# Substitutions in a minibinder against an Ig-like domain-containing protein

The target is an Ig-like domain-containing protein from Neoptera, possibly a single domain of it.

Target sequence: MFSGVIFLTLLLGVRAEDDTSGPVFVREPPNRIDFSNTTGAVVECSAHGNPTPDIIWVRSDGTAVGDVPGLRQVLANGNLVFPPFRAEDYRQEVHAQVYVCLAKNSVGSVHSRDVNVRAGWW

Starting minibinder, 93 residues: SAELEALLREIEELLREMLAILQRAAASPDEELSEEQQREFGRIMERLHRASKRAGVSGGAVFESLMDLLAENGVTSPKVLEFVDNMFFFPGP

All structures and effects on binding here are a model's predictions, presumably sensible but not measured.

## F88H

With F88H, predicted binding is weaker than for the starting design, which remains the current lead. The substitution puts a smaller, more polar ring in the binder's fourth helix. Neither design can be placed reliably on the target, so contacts cannot explain the difference.

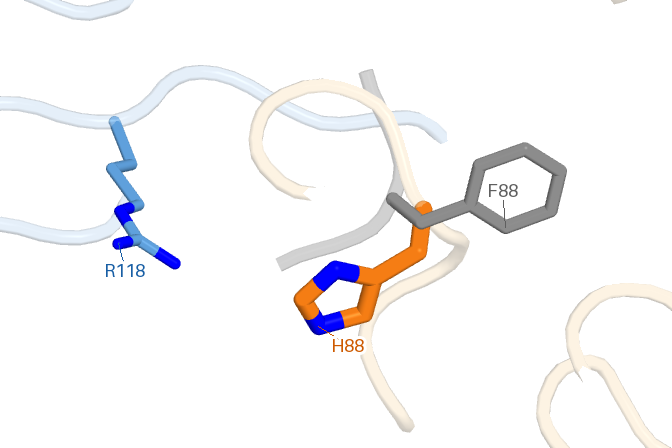
F88H near target R118, with the old binder laid onto the new pose, the old side chain in gray, the new one in orange and the target in blue. Dashes in these pictures mark polar contacts in a single prediction; the description keeps to bonds found in a majority of the models.

## P93T

P93T leaves predicted binding about the same, and the starting design is kept. Threonine makes the binder's last residue more flexible and adds a hydroxyl, but the binder's position on the target stays uncertain.

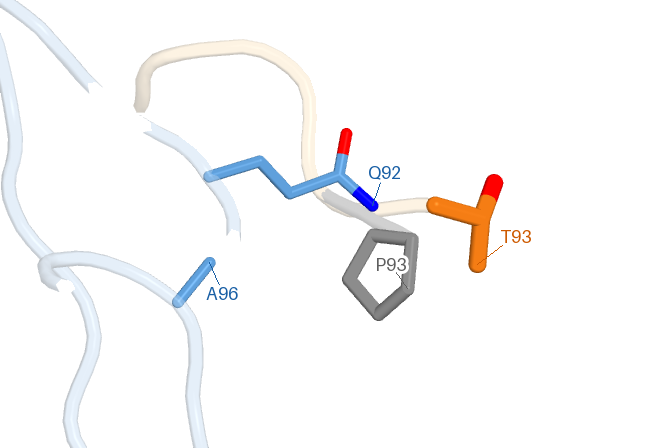
P93T, shown with target Q92 and A96.

## G60V

G60V makes predicted binding far stronger. The binder now has a well-defined pose, in which V60, in its third helix, rests against target strand residues D34, F35 and S36. Glycine has no side chain to offer this surface, whereas valine supplies a compact nonpolar group that probably helps seat the helix. It may also stiffen the backbone. This mutant becomes the current lead.

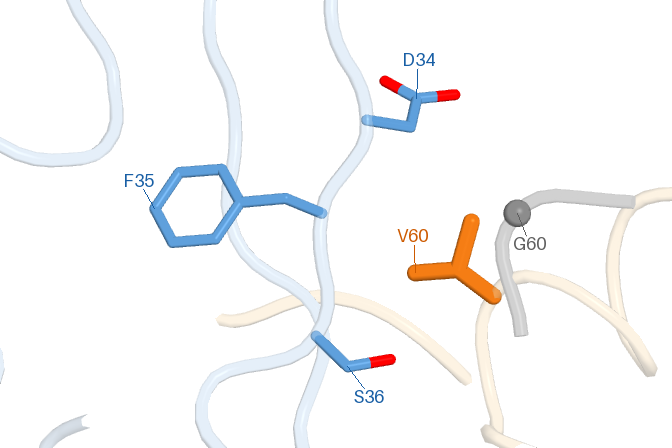
G60V beside target D34, F35 and S36.

## F88M

The F88M mutant is far inferior by the score and is dropped. In the current lead, binder F88 forms a backbone-to-backbone hydrogen bond with target W121 and lies against target W122. With methionine, the binder no longer docks reliably. Methionine is hydrophobic and has the same backbone groups, which suggests that the flat, rigid shape of the phenyl ring matters beside the tryptophan.

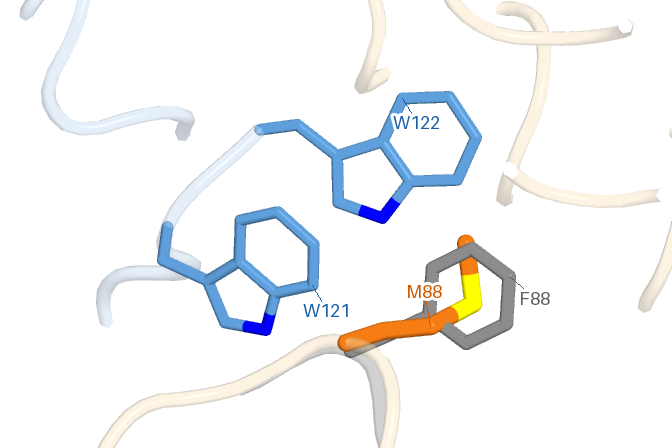
F88M with target W121 and W122.

## V60I + F88A

Together, V60I + F88A give far weaker predicted binding, and neither is kept. Isoleucine enlarges the binder side chain facing target D34, F35 and S36, while alanine removes the ring that meets target W122. The pose becomes uncertain. Losing the ring is a plausible cause, given F88M, but the effects of the two substitutions cannot be separated.

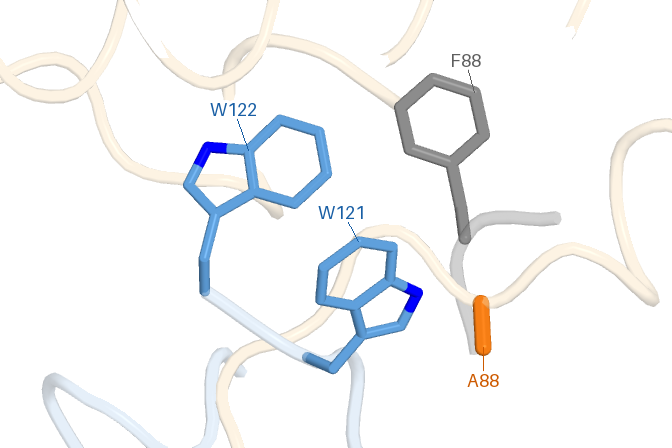
F88A near target W121 and W122, with the mutant laid onto the earlier design's pose.

## F89V

Predicted binding is far weaker with F89V, so the current lead stands. Binder F89 sits in the loop after the fourth helix and touches target D34, R118, A119 and G120, spanning two strand segments. The mutant has no dependable placement. A short, branched valine probably cannot cover the surface that the broad phenyl ring does.

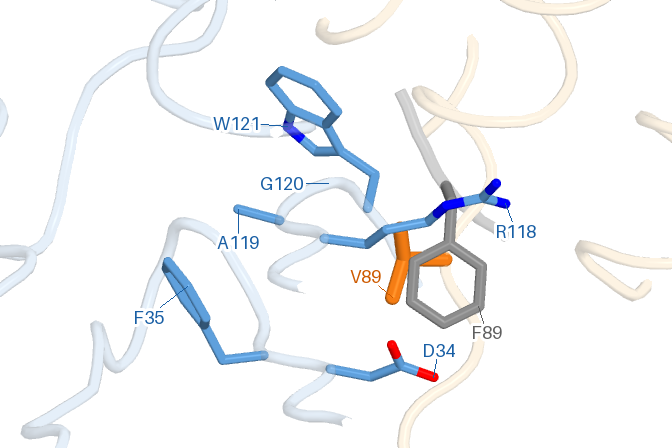
F89V among target D34, F35, R118, A119, G120 and W121.

## F89W + F90L

The pair F89W + F90L is far inferior by the score and is set aside. In the current lead, binder F90 nestles among target N37, F85, A87, Y90, A119, G120 and W121, and its backbone hydrogen bonds to that of A119. The mutant enlarges the ring at binder position 89 and removes the one at 90, and no clear docking remains. Crowding at the first site, poor filling of the second, or both could be responsible.

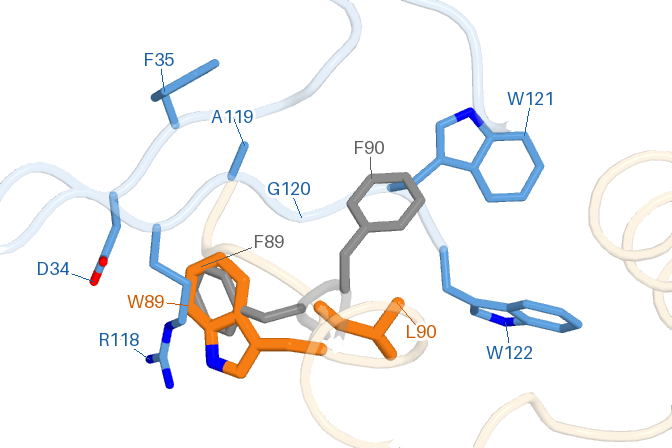
F89W + F90L with target D34, F35, R118, A119, G120, W121 and W122.

## F63I

F63I weakens predicted binding greatly and is not carried forward. Binder F63, in the third helix, only grazes target D34 and R118. Isoleucine makes no lasting contact with the target, and binder V60, about a helical turn away, loses its contact with target D34. The ring may therefore help position this helix more than its light contacts suggest.

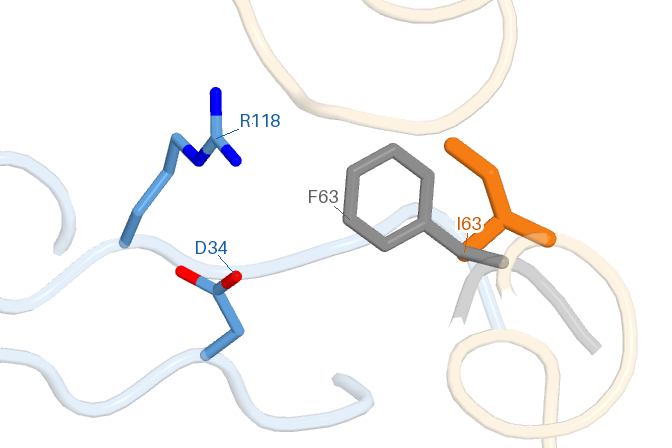
F63I near target D34 and R118.

## M87W + F90N

With M87W + F90N, predicted binding is much weaker, and both are discarded. Binder M87, in the fourth helix, just brushes target W121 in the current lead. The mutant adds bulk there and puts a small polar amide in the largely nonpolar site of binder F90. It cannot be placed with confidence. F90N seems the likelier cause, although neither substitution is tested alone.

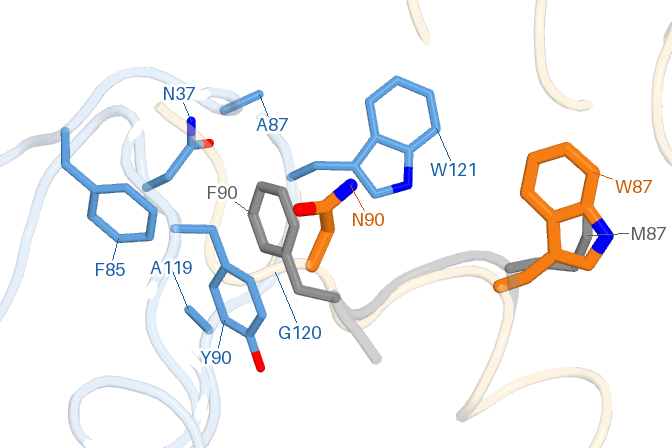
M87W + F90N with target N37, F85, A87, Y90, A119, G120 and W121, the mutant laid onto the earlier design's pose.

## F90G

On its own, F90G is far inferior to the current lead by the score and is rejected. Glycine could still form the backbone hydrogen bond with target A119, but it has nothing to set against target F85, Y90, W121 and their neighbours. The defined pose disappears. This points to the binder's F90 side chain as an anchor, though a more flexible loop may add to the loss.

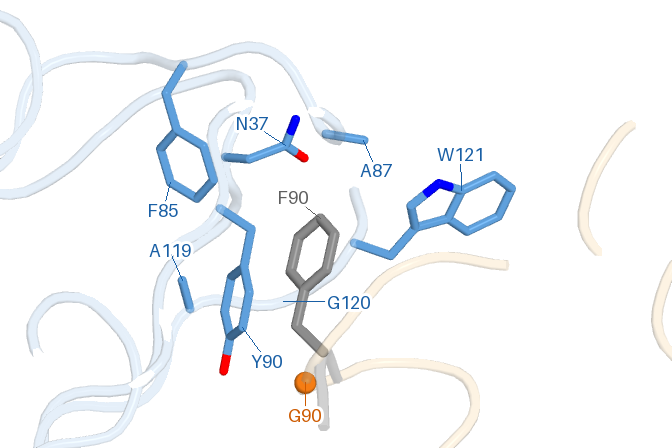
F90G amid target N37, F85, A87, Y90, A119, G120 and W121.

## E10R + F63Y

Predicted binding is stronger with E10R + F63Y, and both join G60V in the current lead. Tyrosine keeps the ring at binder position 63 and adds a hydroxyl, and a glancing contact with target R118 becomes a hydrogen bond. A ring with a polar edge plausibly suits this charged patch. Binder position 10, in the first helix, has no persistent target contact before or after its charge is reversed. F63Y offers the more direct explanation, but a contribution from E10R cannot be excluded.

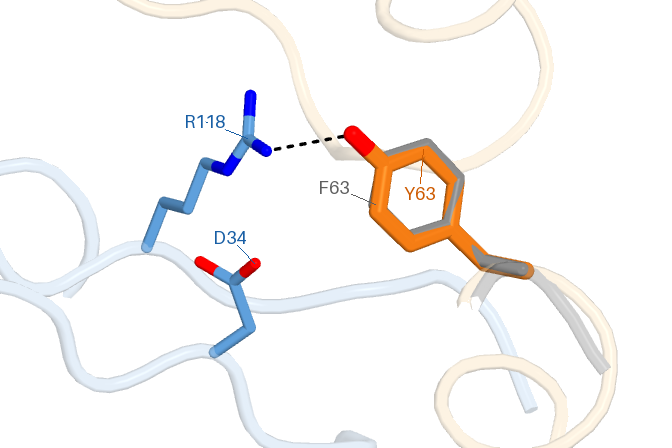
F63Y beside target D34 and R118.

## G92P

The G92P mutant is superior by the score and becomes the current lead. In the binder's tail, G92 makes a backbone hydrogen bond to target Q92, whereas P92 lies against target W121. Binder P93 now meets W121 too, and binder M87 gains a backbone hydrogen bond to it. In exchange, backbone hydrogen bonds from binder F89 to target W121 and from binder P91 to target Y90 are lost. Proline restricts the backbone and sits well against aromatic rings, so a stiffer tail gathered around W121 probably outweighs those losses.

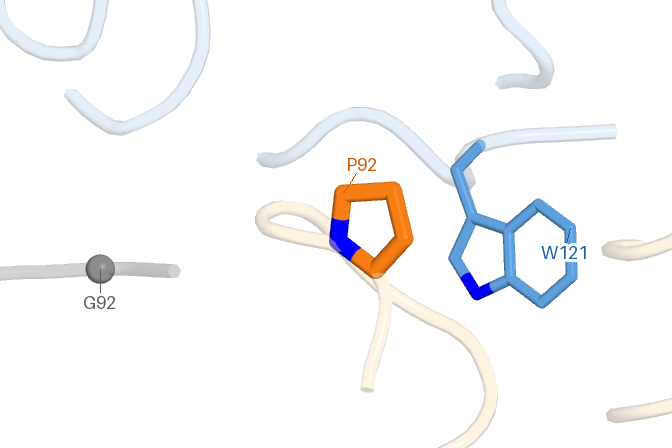
G92P at target W121, with the old binder laid onto the new pose.

## S52F

S52F gives far weaker predicted binding and is not kept. Binder position 52, in the second helix, only skims target W122 as either serine or phenylalanine. The losses lie elsewhere: binder G59 gives up its backbone-to-backbone hydrogen bond with W122, and binder V60 parts from target S36. The larger side chain seems to disturb the seating of the third helix without adding useful contact.

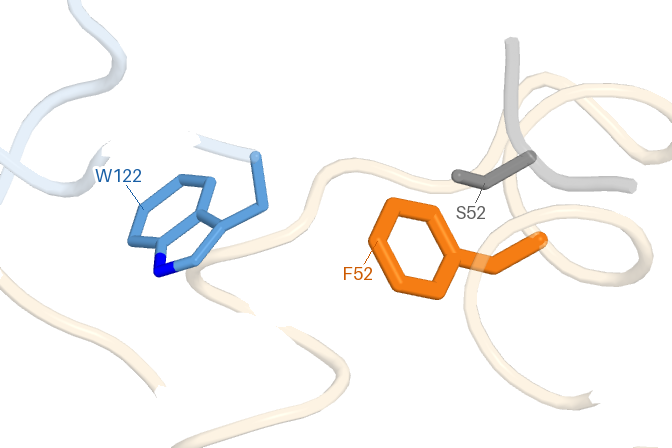
S52F near target W122.

## L48Y

By the score, L48Y is far inferior, and the current lead is unchanged. Binder L48, in the second helix, has no consistent contact with the target, while tyrosine reaches target W122. However, the backbone hydrogen bond between binder G59 and W122 is lost. The new ring may nudge W122 out of position, or the leucine may be needed within the binder's own fold.

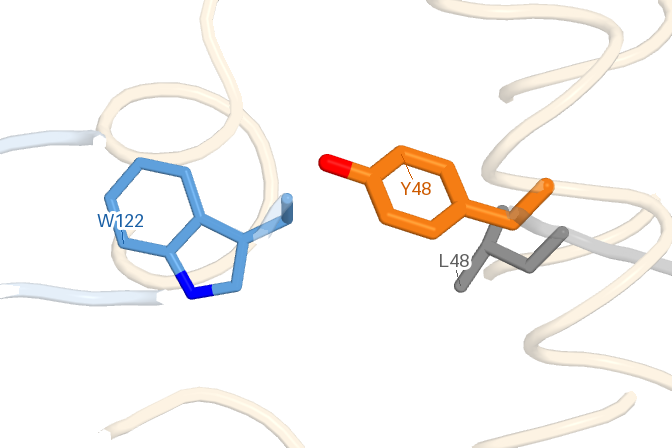
L48Y with target W122.

## F88Y

Predicted binding becomes far weaker with F88Y, so phenylalanine stays. Binder Y88 retains both the backbone hydrogen bond with target W121 and the contact with target W122, yet binder G59 loses its backbone bond to W122. The only chemical addition is a hydroxyl, which suggests little tolerance for extra length or polarity at the ring's tip. Taken with F88M, this implies that being aromatic or hydrophobic is not enough here.

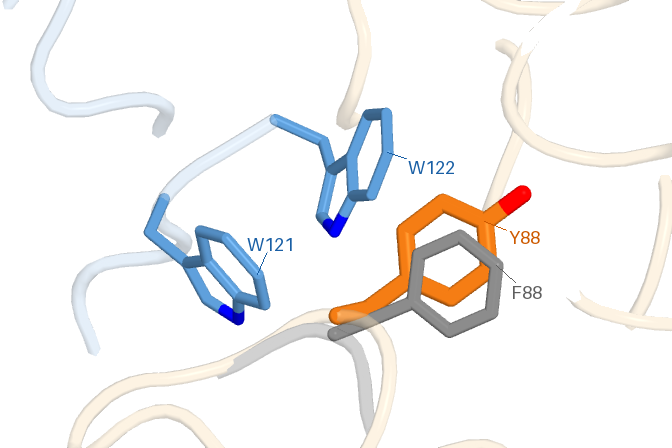
F88Y beside target W121 and W122.

## Y63W

Y63W is about level with the current lead by the score, and tyrosine is retained. The binder trades its hydrogen bond to target R118 for contact between the indole and target D34. That hydrogen bond thus appears replaceable. Considering phenylalanine, isoleucine, tyrosine and tryptophan together, the position seems to favor an aromatic ring, perhaps best with a polar group.

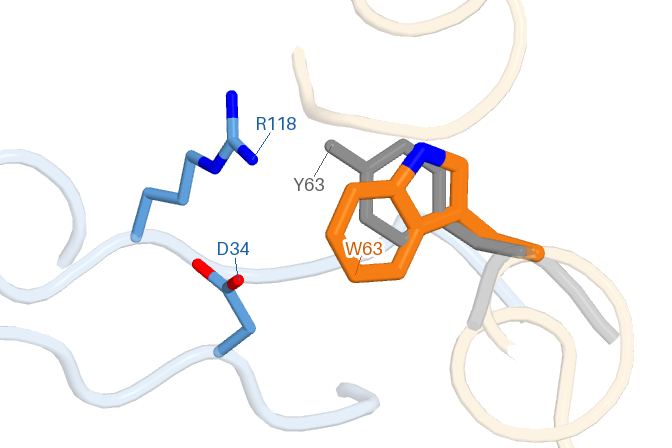
Y63W near target D34 and R118.

## Y63W + D85E

Combining Y63W + D85E makes predicted binding far weaker, and neither is adopted. Binder D85, in the fourth helix, forms a salt bridge with target R118. Glutamate keeps that bridge and also lies along the arginine, while binder W63 only lightly touches target D34 and R118. Binder L48 gains contact with target W122, and binder G59 loses its backbone bond to it. Since Y63W alone changes little, D85E is implicated, at least alongside tryptophan. Its extra methylene may alter the spacing across the interface.

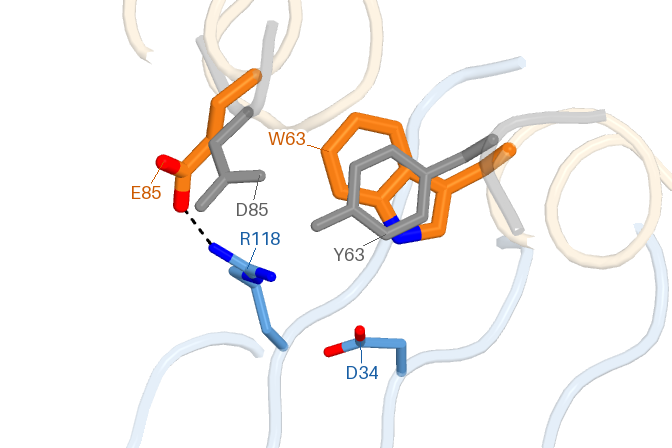
Y63W + D85E with target D34 and R118.

## F89Q

The F89Q mutant is far inferior by the score and is dropped. Binder Q89 hydrogen bonds to target D34 and the backbone of target R118, and still touches R118 and G120. But the pose shifts: binder V60 leaves target D34 and F35, and binder G59 loses its bond to target W122. Binder E35 now meets target R91 in a salt bridge, while binder R39 brings a like charge close to that arginine. The new polar contacts apparently cannot replace the fit of the phenyl ring.

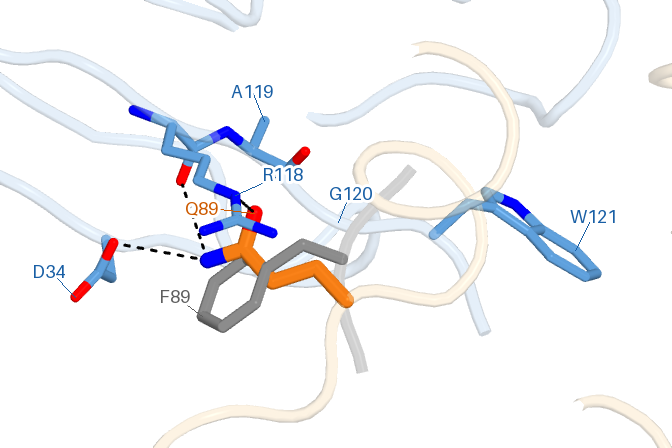
F89Q among target D34, R118, A119, G120 and W121.

## F89E

With F89E, predicted binding is far weaker, and the current lead is kept. Binder E89 makes only slight contact with target G120 and W121 and forms no salt bridge with target R118. The pose moves, again separating binder V60 from target D34 and F35 and breaking the bond from binder G59 to target W122. Binder Q38 gains contact with target R91 and a hydrogen bond to the backbone of target Q92, while binder E35 approaches the like-charged target E93. Beyond the loss of the ring, a carboxylate is probably costly to bury beside target D34.

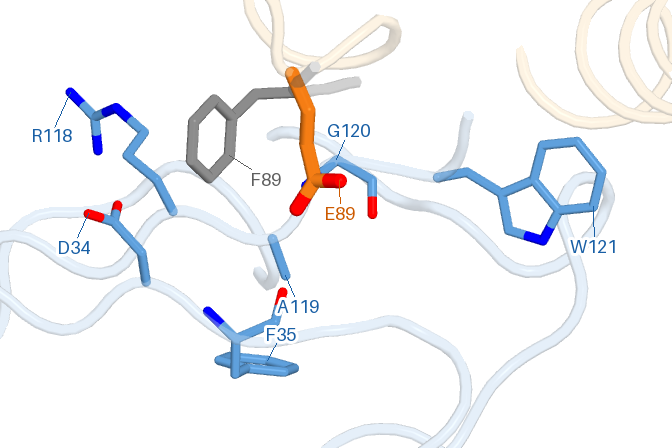
F89E with target D34, F35, R118, A119, G120 and W121.

## E10R + G60V + F63Y + G92P

The best design overall carries E10R + G60V + F63Y + G92P. Its predicted binding is far stronger than that of the starting design, and its interface is modelled with confidence.

Final sequence: SAELEALLRRIEELLREMLAILQRAAASPDEELSEEQQREFGRIMERLHRASKRAGVSGVAVYESLMDLLAENGVTSPKVLEFVDNMFFFPPP

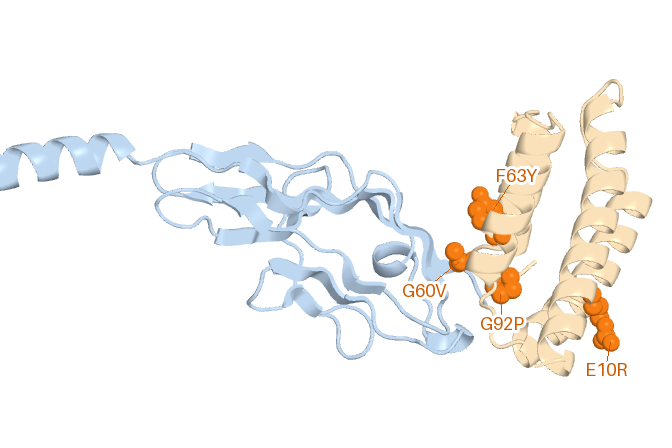
The whole final complex, with the target in pale blue, the binder in pale orange and the side chains that differ from the start as orange spheres.

## What this target wants from a binder

The predictions favor nonpolar cover over the target strands D34 to S36 and R118 to G120, with a close fit around target W121 and W122. Binder F88, F89 and F90 form the core: F88 meets W122, F89 spans the strands, and F90 fills the site lined by target F85, Y90 and W121. Phenylalanine is preferred over every replacement tried singly at these positions.

Around that core, the favored binder has a compact valine at 60, tyrosine or tryptophan at 63, and a short aspartate at 85 paired with target R118. Proline at 92 rests on target W121 alongside binder P93. Binder M45 and H49 also contact target W122, though their preferences are untested. Backbone hydrogen bonds tie binder G59 to target W122, binder M87 and F88 to target W121, and binder F90 to target A119.

The predictions disfavor smaller, polar or charged replacements in the phenylalanine core, isoleucine at binder position 63, glutamate at 85 alongside W63, and bulky rings at 48 or 52. Several mutants keep or gain a local contact yet lose the G59 backbone bond, and all of them have far weaker predicted binding. A new contact is therefore best judged by what it displaces elsewhere in the interface.